# Side-chain substitutions in an antibody Fv against an XRE family regulator

The site posed a problem of mixed chemistry. Its largely helical surface set lysines beside acidic side chains, with a tryptophan and a few aliphatic residues among them. A binder had to cover the nonpolar patches without burying charges that lacked a partner.

The target was an XRE family transcriptional regulator from Bacillales, possibly a single domain of it: MRKIRNNLKSLLESKGWEQKKLSEVTGIREATISDMCRNINKMYSRQVLEKIADALEIDDINKIIEIENG

The starting antibody Fv was: VH: EVQLVESGGGLVQPGGSLRLSCAASGFTFGSAIMHWVRQAPGKGLEWVASIWPESGSTSYADSVKGRFTISADTSKNTAYLQMNSLRAEDTAVYYCARIDRDGSSLYGYPYAFDYWGQGTLVTVSS VL: DIQMTQSPSSLSASVGDRVTITCRASQSIMKFLAWYQQKPGKAPKLLIYSATNLQSGVPSRFSGSRSGTDFTLTISSLQPEDFATYYCQQLYPYPYTFGQGTKVEIK

Predicted starting complex, target first:
Amino acid sequence: MRKIRNNLKSLLESKGWEQKKLSEVTGIREATISDMCRNINKMYSRQVLEKIADALEIDDINKIIEIENG
Amino acid sequence: EVQLVESGGGLVQPGGSLRLSCAASGFTFGSAIMHWVRQAPGKGLEWVASIWPESGSTSYADSVKGRFTISADTSKNTAYLQMNSLRAEDTAVYYCARIDRDGSSLYGYPYAFDYWGQGTLVTVSS
Amino acid sequence: DIQMTQSPSSLSASVGDRVTITCRASQSIMKFLAWYQQKPGKAPKLLIYSATNLQSGVPSRFSGSRSGTDFTLTISSLQPEDFATYYCQQLYPYPYTFGQGTKVEIK
């Protein structure tokens, strides 16, 4: 079964960003970012994903969220 | 209307102290990141310190670390810069500035100092 | 600390000229660069944020561009009110360092 997973934790680590920096740049609450890094959110708003992509200069959505094959 | 008004500048002897205030209005103060930037007479801009009142997180330039303390009082919509052990090289106009993180605009969101006060002069001289 | 090297330090130009000011970052700052205009006795005014985005209320003759760690502010046709000092600033890691400024003077 295909599942959706987010890569935000590893993406921040690769950029050398703390979660606080992403929150500062995007205006997204630190708690929301922490929940994403723990992969516990069941939903992601389009705007949250767009703010993250813009801040991290990501043009490929699969760098943020992807389908995980079993 | 966004307004930032600095106060508390003046003449002080080396080794002295001053406390600057930045009174803010027209935006959600607690969600903004507040900054102090200084400009010595006839010189360029130097970032001094930042505070995010929501988290209490602070950052300082190396030139002021240990001597200056940035703080905020969200009930008064005011940021402060406590300046201790002042030196002649601290003589400058001190501006406060903000980065707005309220999210009222979802696009075109400026991560930059979009509003500045008019500054307050600090002169450190014998 | 990231050093921002701004050039030229000053320039003289006539109304109608195309003016180009550059900043080079000593290391990657991604898109986190702003441009400010400052007139004598006044606070700086934001022109460009995130390297290329025009701030609301700023005339379209101002534009920003980025190539790697090289950033450019362009004024396509200089107007009398554009004679000022211009600063770049990186906002990627603290400390949020400024370039030394470029004074644009009337020829």

All structures and binding effects described here were computed, and none was measured. Binder residues are marked HC (heavy chain) or LC (light chain), and unmarked residues belong to the target. Numbering is sequential along each chain. Each round was compared with the parent, the best design up to that point.

## Round 1: HC Leu106→Tyr

HC Leu106, in CDR-H3, rested against Gln47. With tyrosine in its place, predicted binding persisted essentially unchanged, and the parent was kept. The new residue still packed on Gln47, added a backbone hydrogen bond to it and hydrogen-bonded to Glu50. These bonds may have done little more than replace bonds to water.

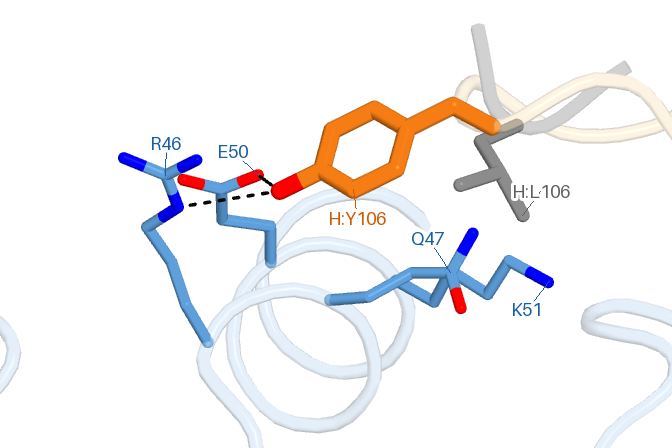
HC Leu106→Tyr near Arg46, Gln47, Glu50 and Lys51, with the old side chain gray, the new one orange and target residues blue. Dashes in these pictures mark polar contacts in a single prediction; the description keeps to bonds found in a majority of the models.

## Round 2: HC Leu106→Arg

The same leucine, lying against Gln47, became arginine. The substitution was neutral with respect to predicted affinity and was not kept. Arginine formed a salt bridge with Glu50 but came close to the like charge of Arg46, and HC Trp52 lost its packing on Ser23. Attraction and repulsion may have roughly cancelled.

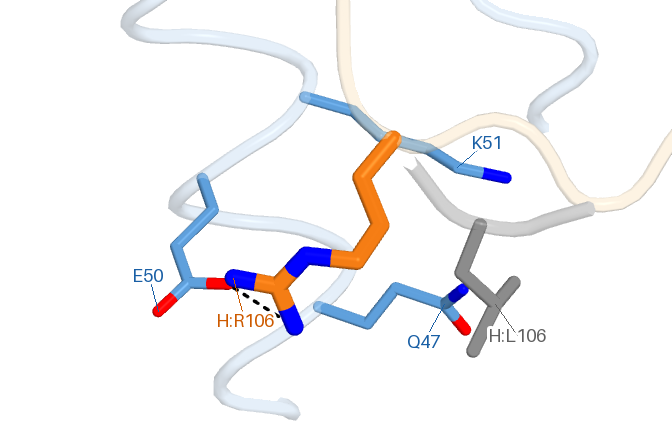
HC Leu106→Arg near Gln47, Glu50 and Lys51.

## Round 3: HC Arg101→Asp, LC Met30→Asn and LC Tyr94→Asn

HC Arg101 in CDR-H3 packed on Glu24 and Val25 and hydrogen-bonded to their backbone. LC Met30 in CDR-L1 lay against Trp17, Leu56 and Glu57, while LC Tyr94 in CDR-L3 only grazed Glu24. Replacing all three was a large loss for predicted binding, and the set was discarded. The variant could not be placed reliably on the target. An aspartate near Glu24 and the loss of methionine's nonpolar cover were both plausible causes, but neither was isolated.

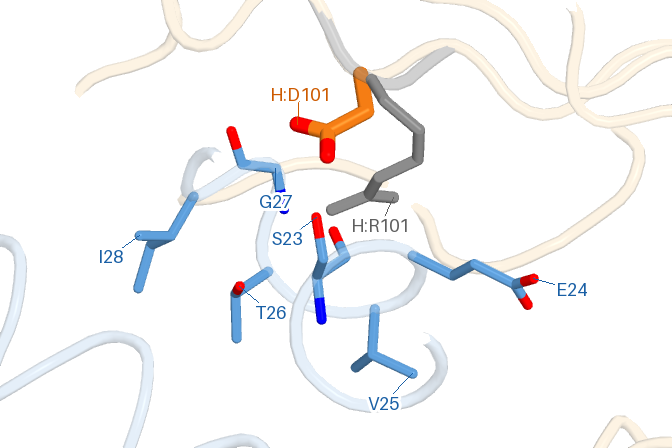
HC Arg101→Asp overlaid on the parent's pose, with target residues Ser23 through Ile28.

## Round 4: HC Ser55→Asn

HC Ser55, in CDR-H2, had no lasting contact with the target. The asparagine variant was predicted to bind more strongly and became the parent. HC Asn55 hydrogen-bonded to Glu30, although HC Ser57 stopped packing on Lys20. The longer amide side chain probably reached a carboxylate that serine could not.

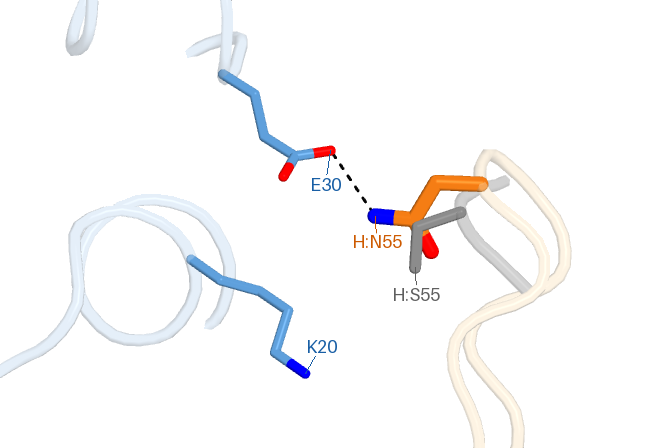
HC Ser55→Asn with Lys20 and Glu30.

## Round 5: HC Ser104→Tyr

HC Ser104, in CDR-H3, also lacked a consistent partner. When it became tyrosine, predicted binding weakened, so serine stayed. The ring found no partner either. Elsewhere, HC Tyr109 gained packing on Val25, LC Met30 reached Lys15, and LC Lys31 made a backbone hydrogen bond to Glu57. These contacts did not explain the decline.

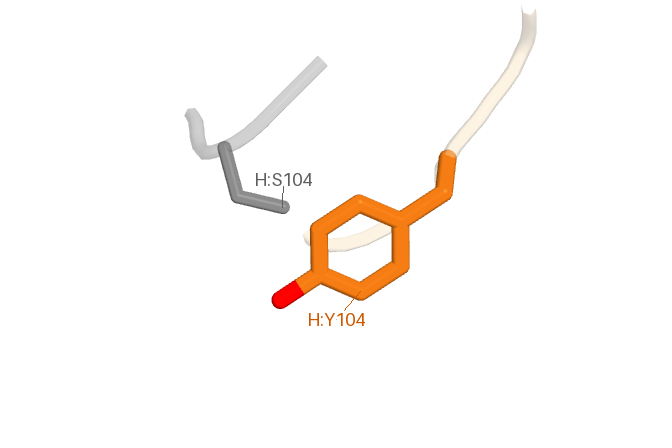
HC Ser104→Tyr with the earlier binder overlaid on the new pose and no target residue near enough to draw.

## Round 6: HC Ile33→Lys

HC Ile33, in CDR-H1, packed against Glu24. The lysine substitution sharply reduced predicted affinity and was dropped. No dependable binding geometry emerged. Although lysine could in principle pair with glutamate, this position probably needed compact nonpolar packing, which a long charged chain would supply poorly.

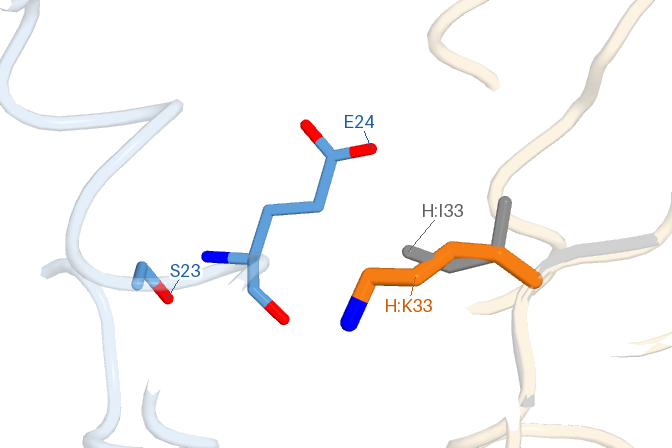
HC Ile33→Lys overlaid on the parent's pose, with Ser23 and Glu24.

## Round 7: LC Leu91→Tyr

LC Leu91, in CDR-L3, hydrogen-bonded to Lys21 through its own backbone. Tyrosine here was a large loss for modelled binding, and leucine was retained. The complex could not be predicted with confidence. Since either residue offers the same backbone, the larger ring may have disturbed the loop or its fit against the heavy chain.

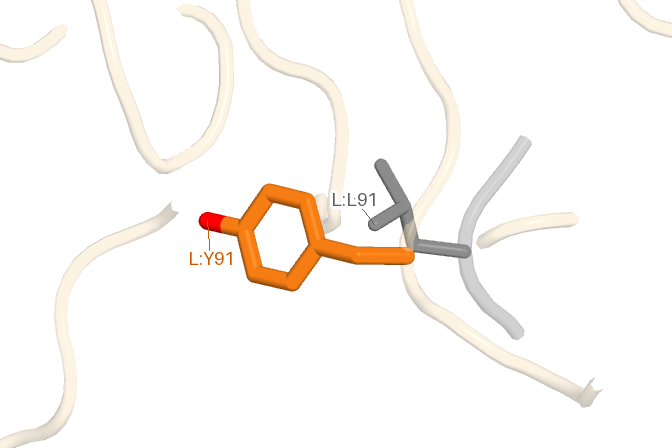
LC Leu91→Tyr, with no target residue near enough to draw.

## Round 8: HC Ile33→Val, HC Tyr111→Arg and LC Leu91→His

HC Ile33 packed on Glu24, and LC Leu91 made its backbone bond to Lys21. HC Tyr111, in CDR-H3, hydrogen-bonded to Glu24 and packed on both Glu24 and Val25. The triple variant was expected to bind far more weakly than the parent and was set aside. Its position on the target was uncertain. Several contacts along one helix had been put at risk together, so no single substitution could be blamed.

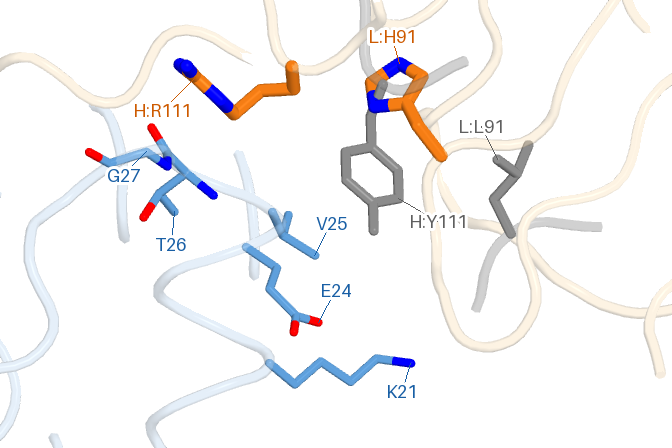
HC Tyr111→Arg and LC Leu91→His with Lys21, Glu24, Val25, Thr26 and Gly27.

## Round 9: HC Ser105→Thr

HC Ser105, in CDR-H3, just brushed Gln47. With threonine there, computed binding stayed about the same, and the parent stood. The contact with Gln47 remained marginal, so the added methyl group apparently had little to pack against.

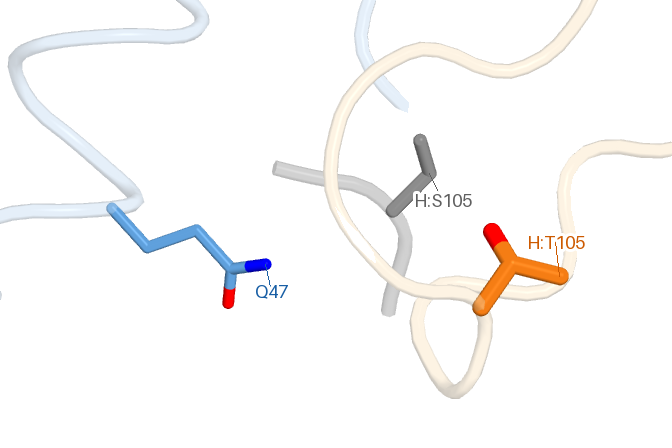
HC Ser105→Thr beside Gln47.

## Round 10: LC Tyr94→Leu

LC Tyr94 touched Glu24 only lightly. The leucine substitution reduced predicted affinity and was not adopted. Leucine held no stable contact with the target. HC Tyr109 gained contacts from Glu24 to Thr26, but HC Trp52 lost its packing on Ser23, and hydrogen bonds from HC Ser57 to Lys20 and from HC Arg101 to the Ser23 backbone disappeared. A purely aliphatic side chain may have been a poor neighbor for the Glu24 carboxylate.

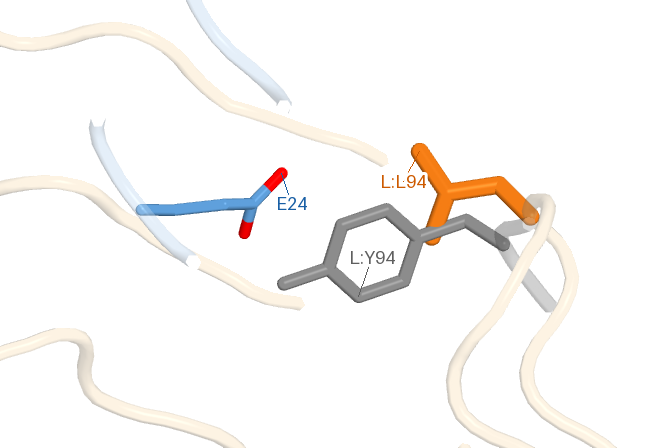
LC Tyr94→Leu beside Glu24.

## Round 11: LC Tyr94→Arg

The same tyrosine, at the fringe of Glu24, became arginine. This was binding-neutral in the prediction, and tyrosine stayed. Arginine formed a salt bridge with Glu24, and HC Tyr109 again gained contacts from Glu24 to Thr26. However, LC Met30 left Trp17 and LC Tyr96 lost its hydrogen bond to Lys21, which may have offset the new ion pair.

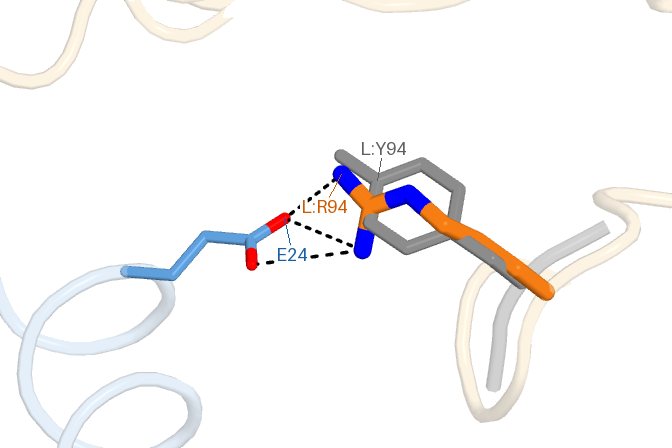
LC Tyr94→Arg beside Glu24.

## Round 12: HC Asn55→Ser, HC Ser105→Asp and HC Leu106→Ser

HC Asn55 hydrogen-bonded to Glu30, HC Ser105 skimmed Gln47, and HC Leu106 packed on Gln47. The variant was predicted to bind more weakly than the parent and was discarded. HC Ser55 only grazed Lys20, HC Asp105 found no partner, and HC Ser106 scarcely reached Gln47 and Lys51. New hydrogen bonds from HC Tyr111 to Lys21 and from the LC Lys31 backbone to Glu57 did not compensate. Given round 4, losing the Glu30 bond probably contributed.

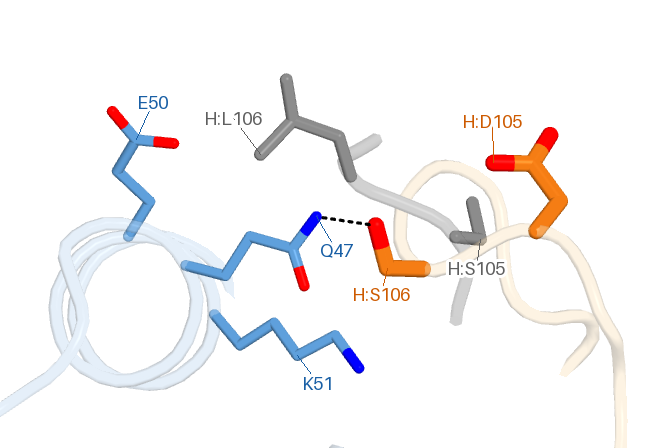
HC Leu106→Ser and HC Ser105→Asp with Gln47, Glu50 and Lys51.

## Round 13: HC Ser104→Arg, HC Leu106→Arg and LC Phe32→Tyr

HC Ser104 had no regular partner, HC Leu106 lay against Gln47, and LC Phe32 in CDR-L1 packed on Trp17 and Val25. When the three substitutions were applied, predicted binding strengthened, and this variant became the parent. LC Tyr32 kept the ring's packing, extended it to Ala55 and hydrogen-bonded to the Ala55 backbone. HC Arg104 barely reached Lys51, HC Arg106 had no lasting contact, and LC Met30 moved from Trp17 to Lys15. The new hydroxyl offered the clearest rationale, but its share could not be separated from that of the arginines.

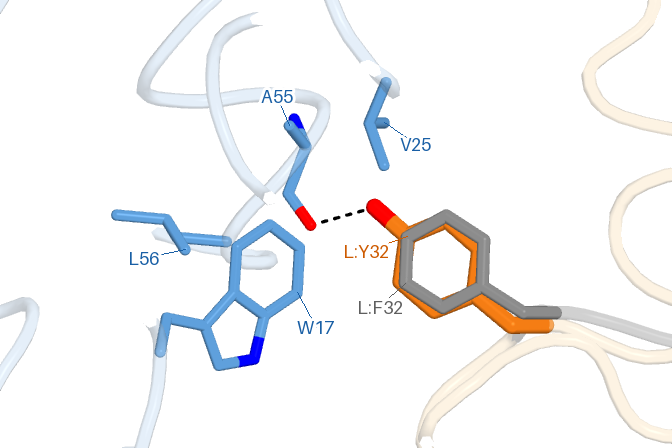
LC Phe32→Tyr with Trp17, Val25, Ala55 and Leu56.

## Round 14: LC Tyr32→Leu

LC Tyr32 covered Trp17, Val25 and Ala55 and bonded to the Ala55 backbone. The leucine substitution greatly reduced predicted affinity and was not kept. Leucine still packed on Trp17 and Val25 but lost Ala55 entirely. Hydrogen bonds from HC Arg101 to Ser23 and from LC Tyr94 to Glu24 also vanished, while HC Tyr111 gained one to Lys21 and LC Met30 returned to Trp17. Nonpolar character alone seemed insufficient without the ring's breadth, its hydroxyl or both.

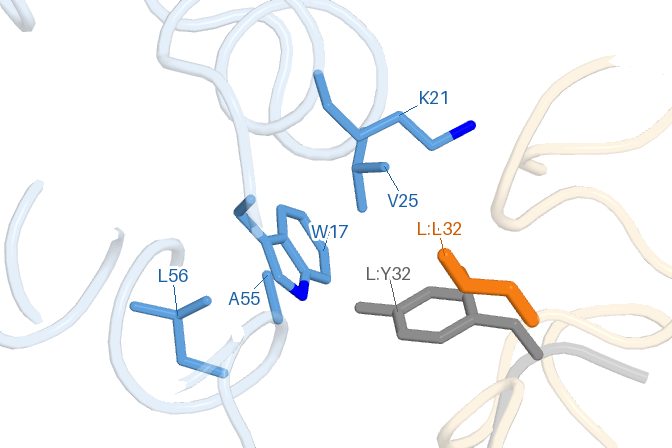
LC Tyr32→Leu with Trp17, Lys21, Val25, Ala55 and Leu56.

## Round 15: HC Ile33→Asn, HC Asn55→Arg and HC Tyr111→Arg

HC Ile33 packed on Glu24, HC Asn55 bonded to Glu30, and HC Tyr111 bonded to Glu24 while covering it and Val25. The combination was a large loss for predicted binding, and the parent stood. No trustworthy complex was obtained. Arginines placed near glutamates apparently could not make up for the contacts removed, though the individual effects were unresolved.

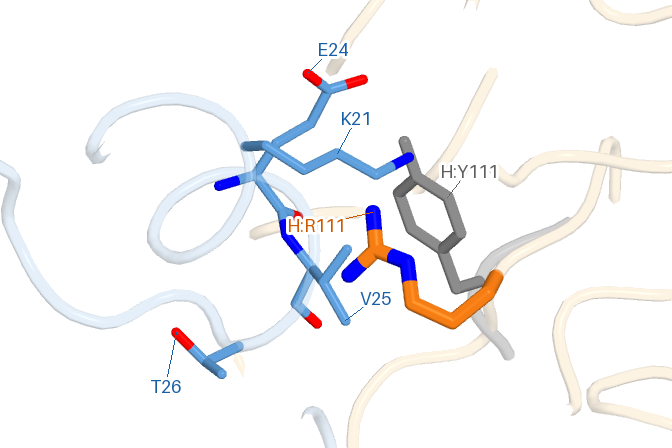
HC Tyr111→Arg overlaid on the parent's pose, with Lys21, Glu24, Val25 and Thr26.

## Round 16: HC Ile33→Asn

Here HC Ile33, packed against Glu24, was replaced alone. The asparagine variant was expected to bind far more weakly than the parent and was dropped. Asparagine hardly touched Glu24, and the binder shifted on the target. HC Trp52 lost its packing on Lys20 and Glu30, and HC Arg101 lost its hydrogen bond to Ser23. As with lysine in round 6, a polar replacement probably removed packing that positioned the neighboring loops. This substitution alone could have accounted for round 15.

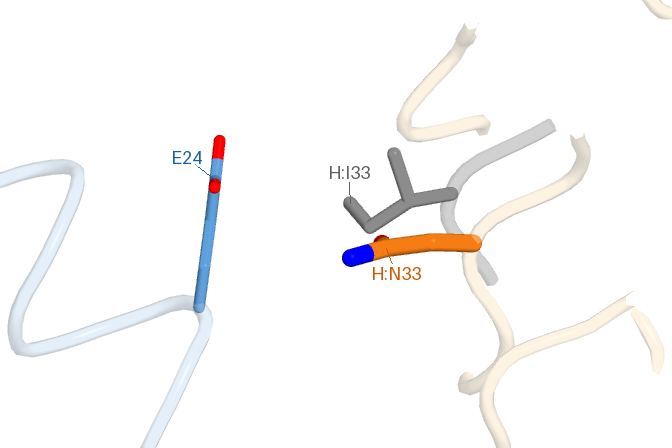
HC Ile33→Asn beside Glu24.

## Round 17: LC Pro93→Asp

LC Pro93, in CDR-L3, made no persistent contact with the target. When it became aspartate, predicted binding strengthened, and the substitution was kept. The aspartate only grazed Trp17 and Lys21, while neighboring LC Tyr92 exchanged its side-chain hydrogen bond to Trp17 for a backbone one. Removing proline may have let the loop settle differently, and a negative charge near Lys21 may have helped, although no salt bridge appeared.

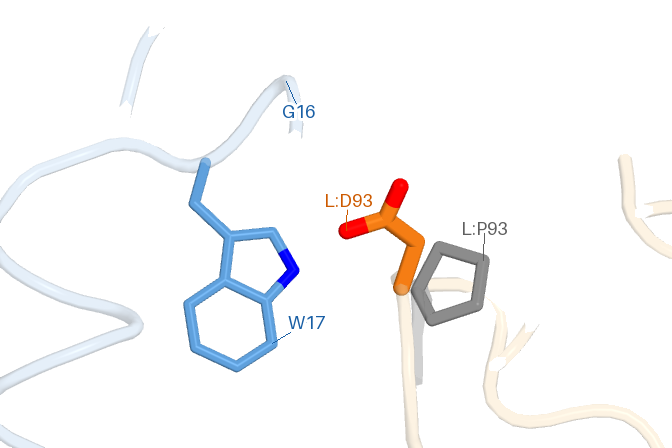
LC Pro93→Asp with Gly16 and Trp17.

## The resulting design

The best design came from round 17 and carried HC Ser55→Asn, HC Ser104→Arg, HC Leu106→Arg, LC Phe32→Tyr and LC Pro93→Asp. It was predicted to bind far better than the starting Fv, with a confidently modelled interface.

Its sequence was: VH: EVQLVESGGGLVQPGGSLRLSCAASGFTFGSAIMHWVRQAPGKGLEWVASIWPENGSTSYADSVKGRFTISADTSKNTAYLQMNSLRAEDTAVYYCARIDRDGRSRYGYPYAFDYWGQGTLVTVSS VL: DIQMTQSPSSLSASVGDRVTITCRASQSIMKYLAWYQQKPGKAPKLLIYSATNLQSGVPSRFSGSRSGTDFTLTISSLQPEDFATYYCQQLYDYPYTFGQGTKVEIK

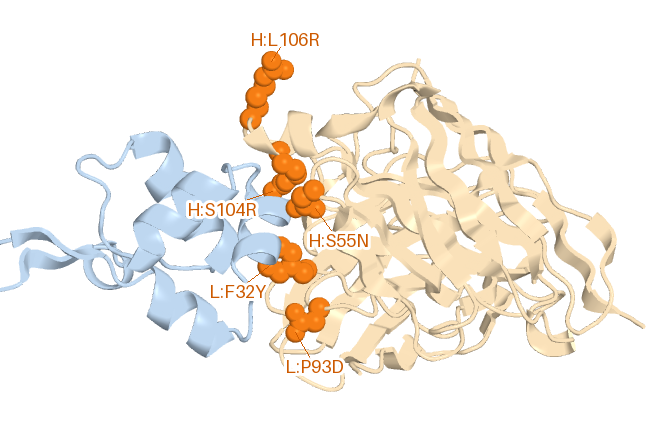
The whole final complex, with the target pale blue, the binder pale orange and side chains differing from the start as orange spheres.

## What the predictions favored at this site

The modelled interface centered on the helix bearing Lys20, Lys21, Glu24 and Val25. HC Ile33, HC Trp52, HC Tyr111 and LC Tyr94 surrounded Glu24, with both tyrosines hydrogen-bonding to it. The predictions favored nonpolar isoleucine at HC 33, a hydrogen-bonding side chain at LC 94 and asparagine at HC 55 to reach Glu30. LC Leu91, LC Tyr92 and LC Tyr96 held Lys21, and aspartate was preferred to proline at LC 93.

On the adjoining patch, the predictions favored tyrosine at LC 32, covering Trp17 and Val25 and bonding to the Ala55 backbone. LC Met30 packed nearby, while LC Lys31 and framework LC Arg66 formed salt bridges with Asp54 and Glu57, respectively. In CDR-H3, HC Arg104 ended up bonded to the Val25 backbone, whereas HC 105 and HC 106 tolerated some variation without benefit from any single substitution.

The predictions argued against polar or charged residues at HC 33, tyrosine at LC 91 or HC 104, and leucine at LC 32 or LC 94. Replacing HC Arg101 or HC Tyr111 looked risky but was tried only in combinations. Adding a salt bridge was not enough by itself, and the favored designs gained polar contacts while keeping the packing around Glu24, Val25 and Trp17.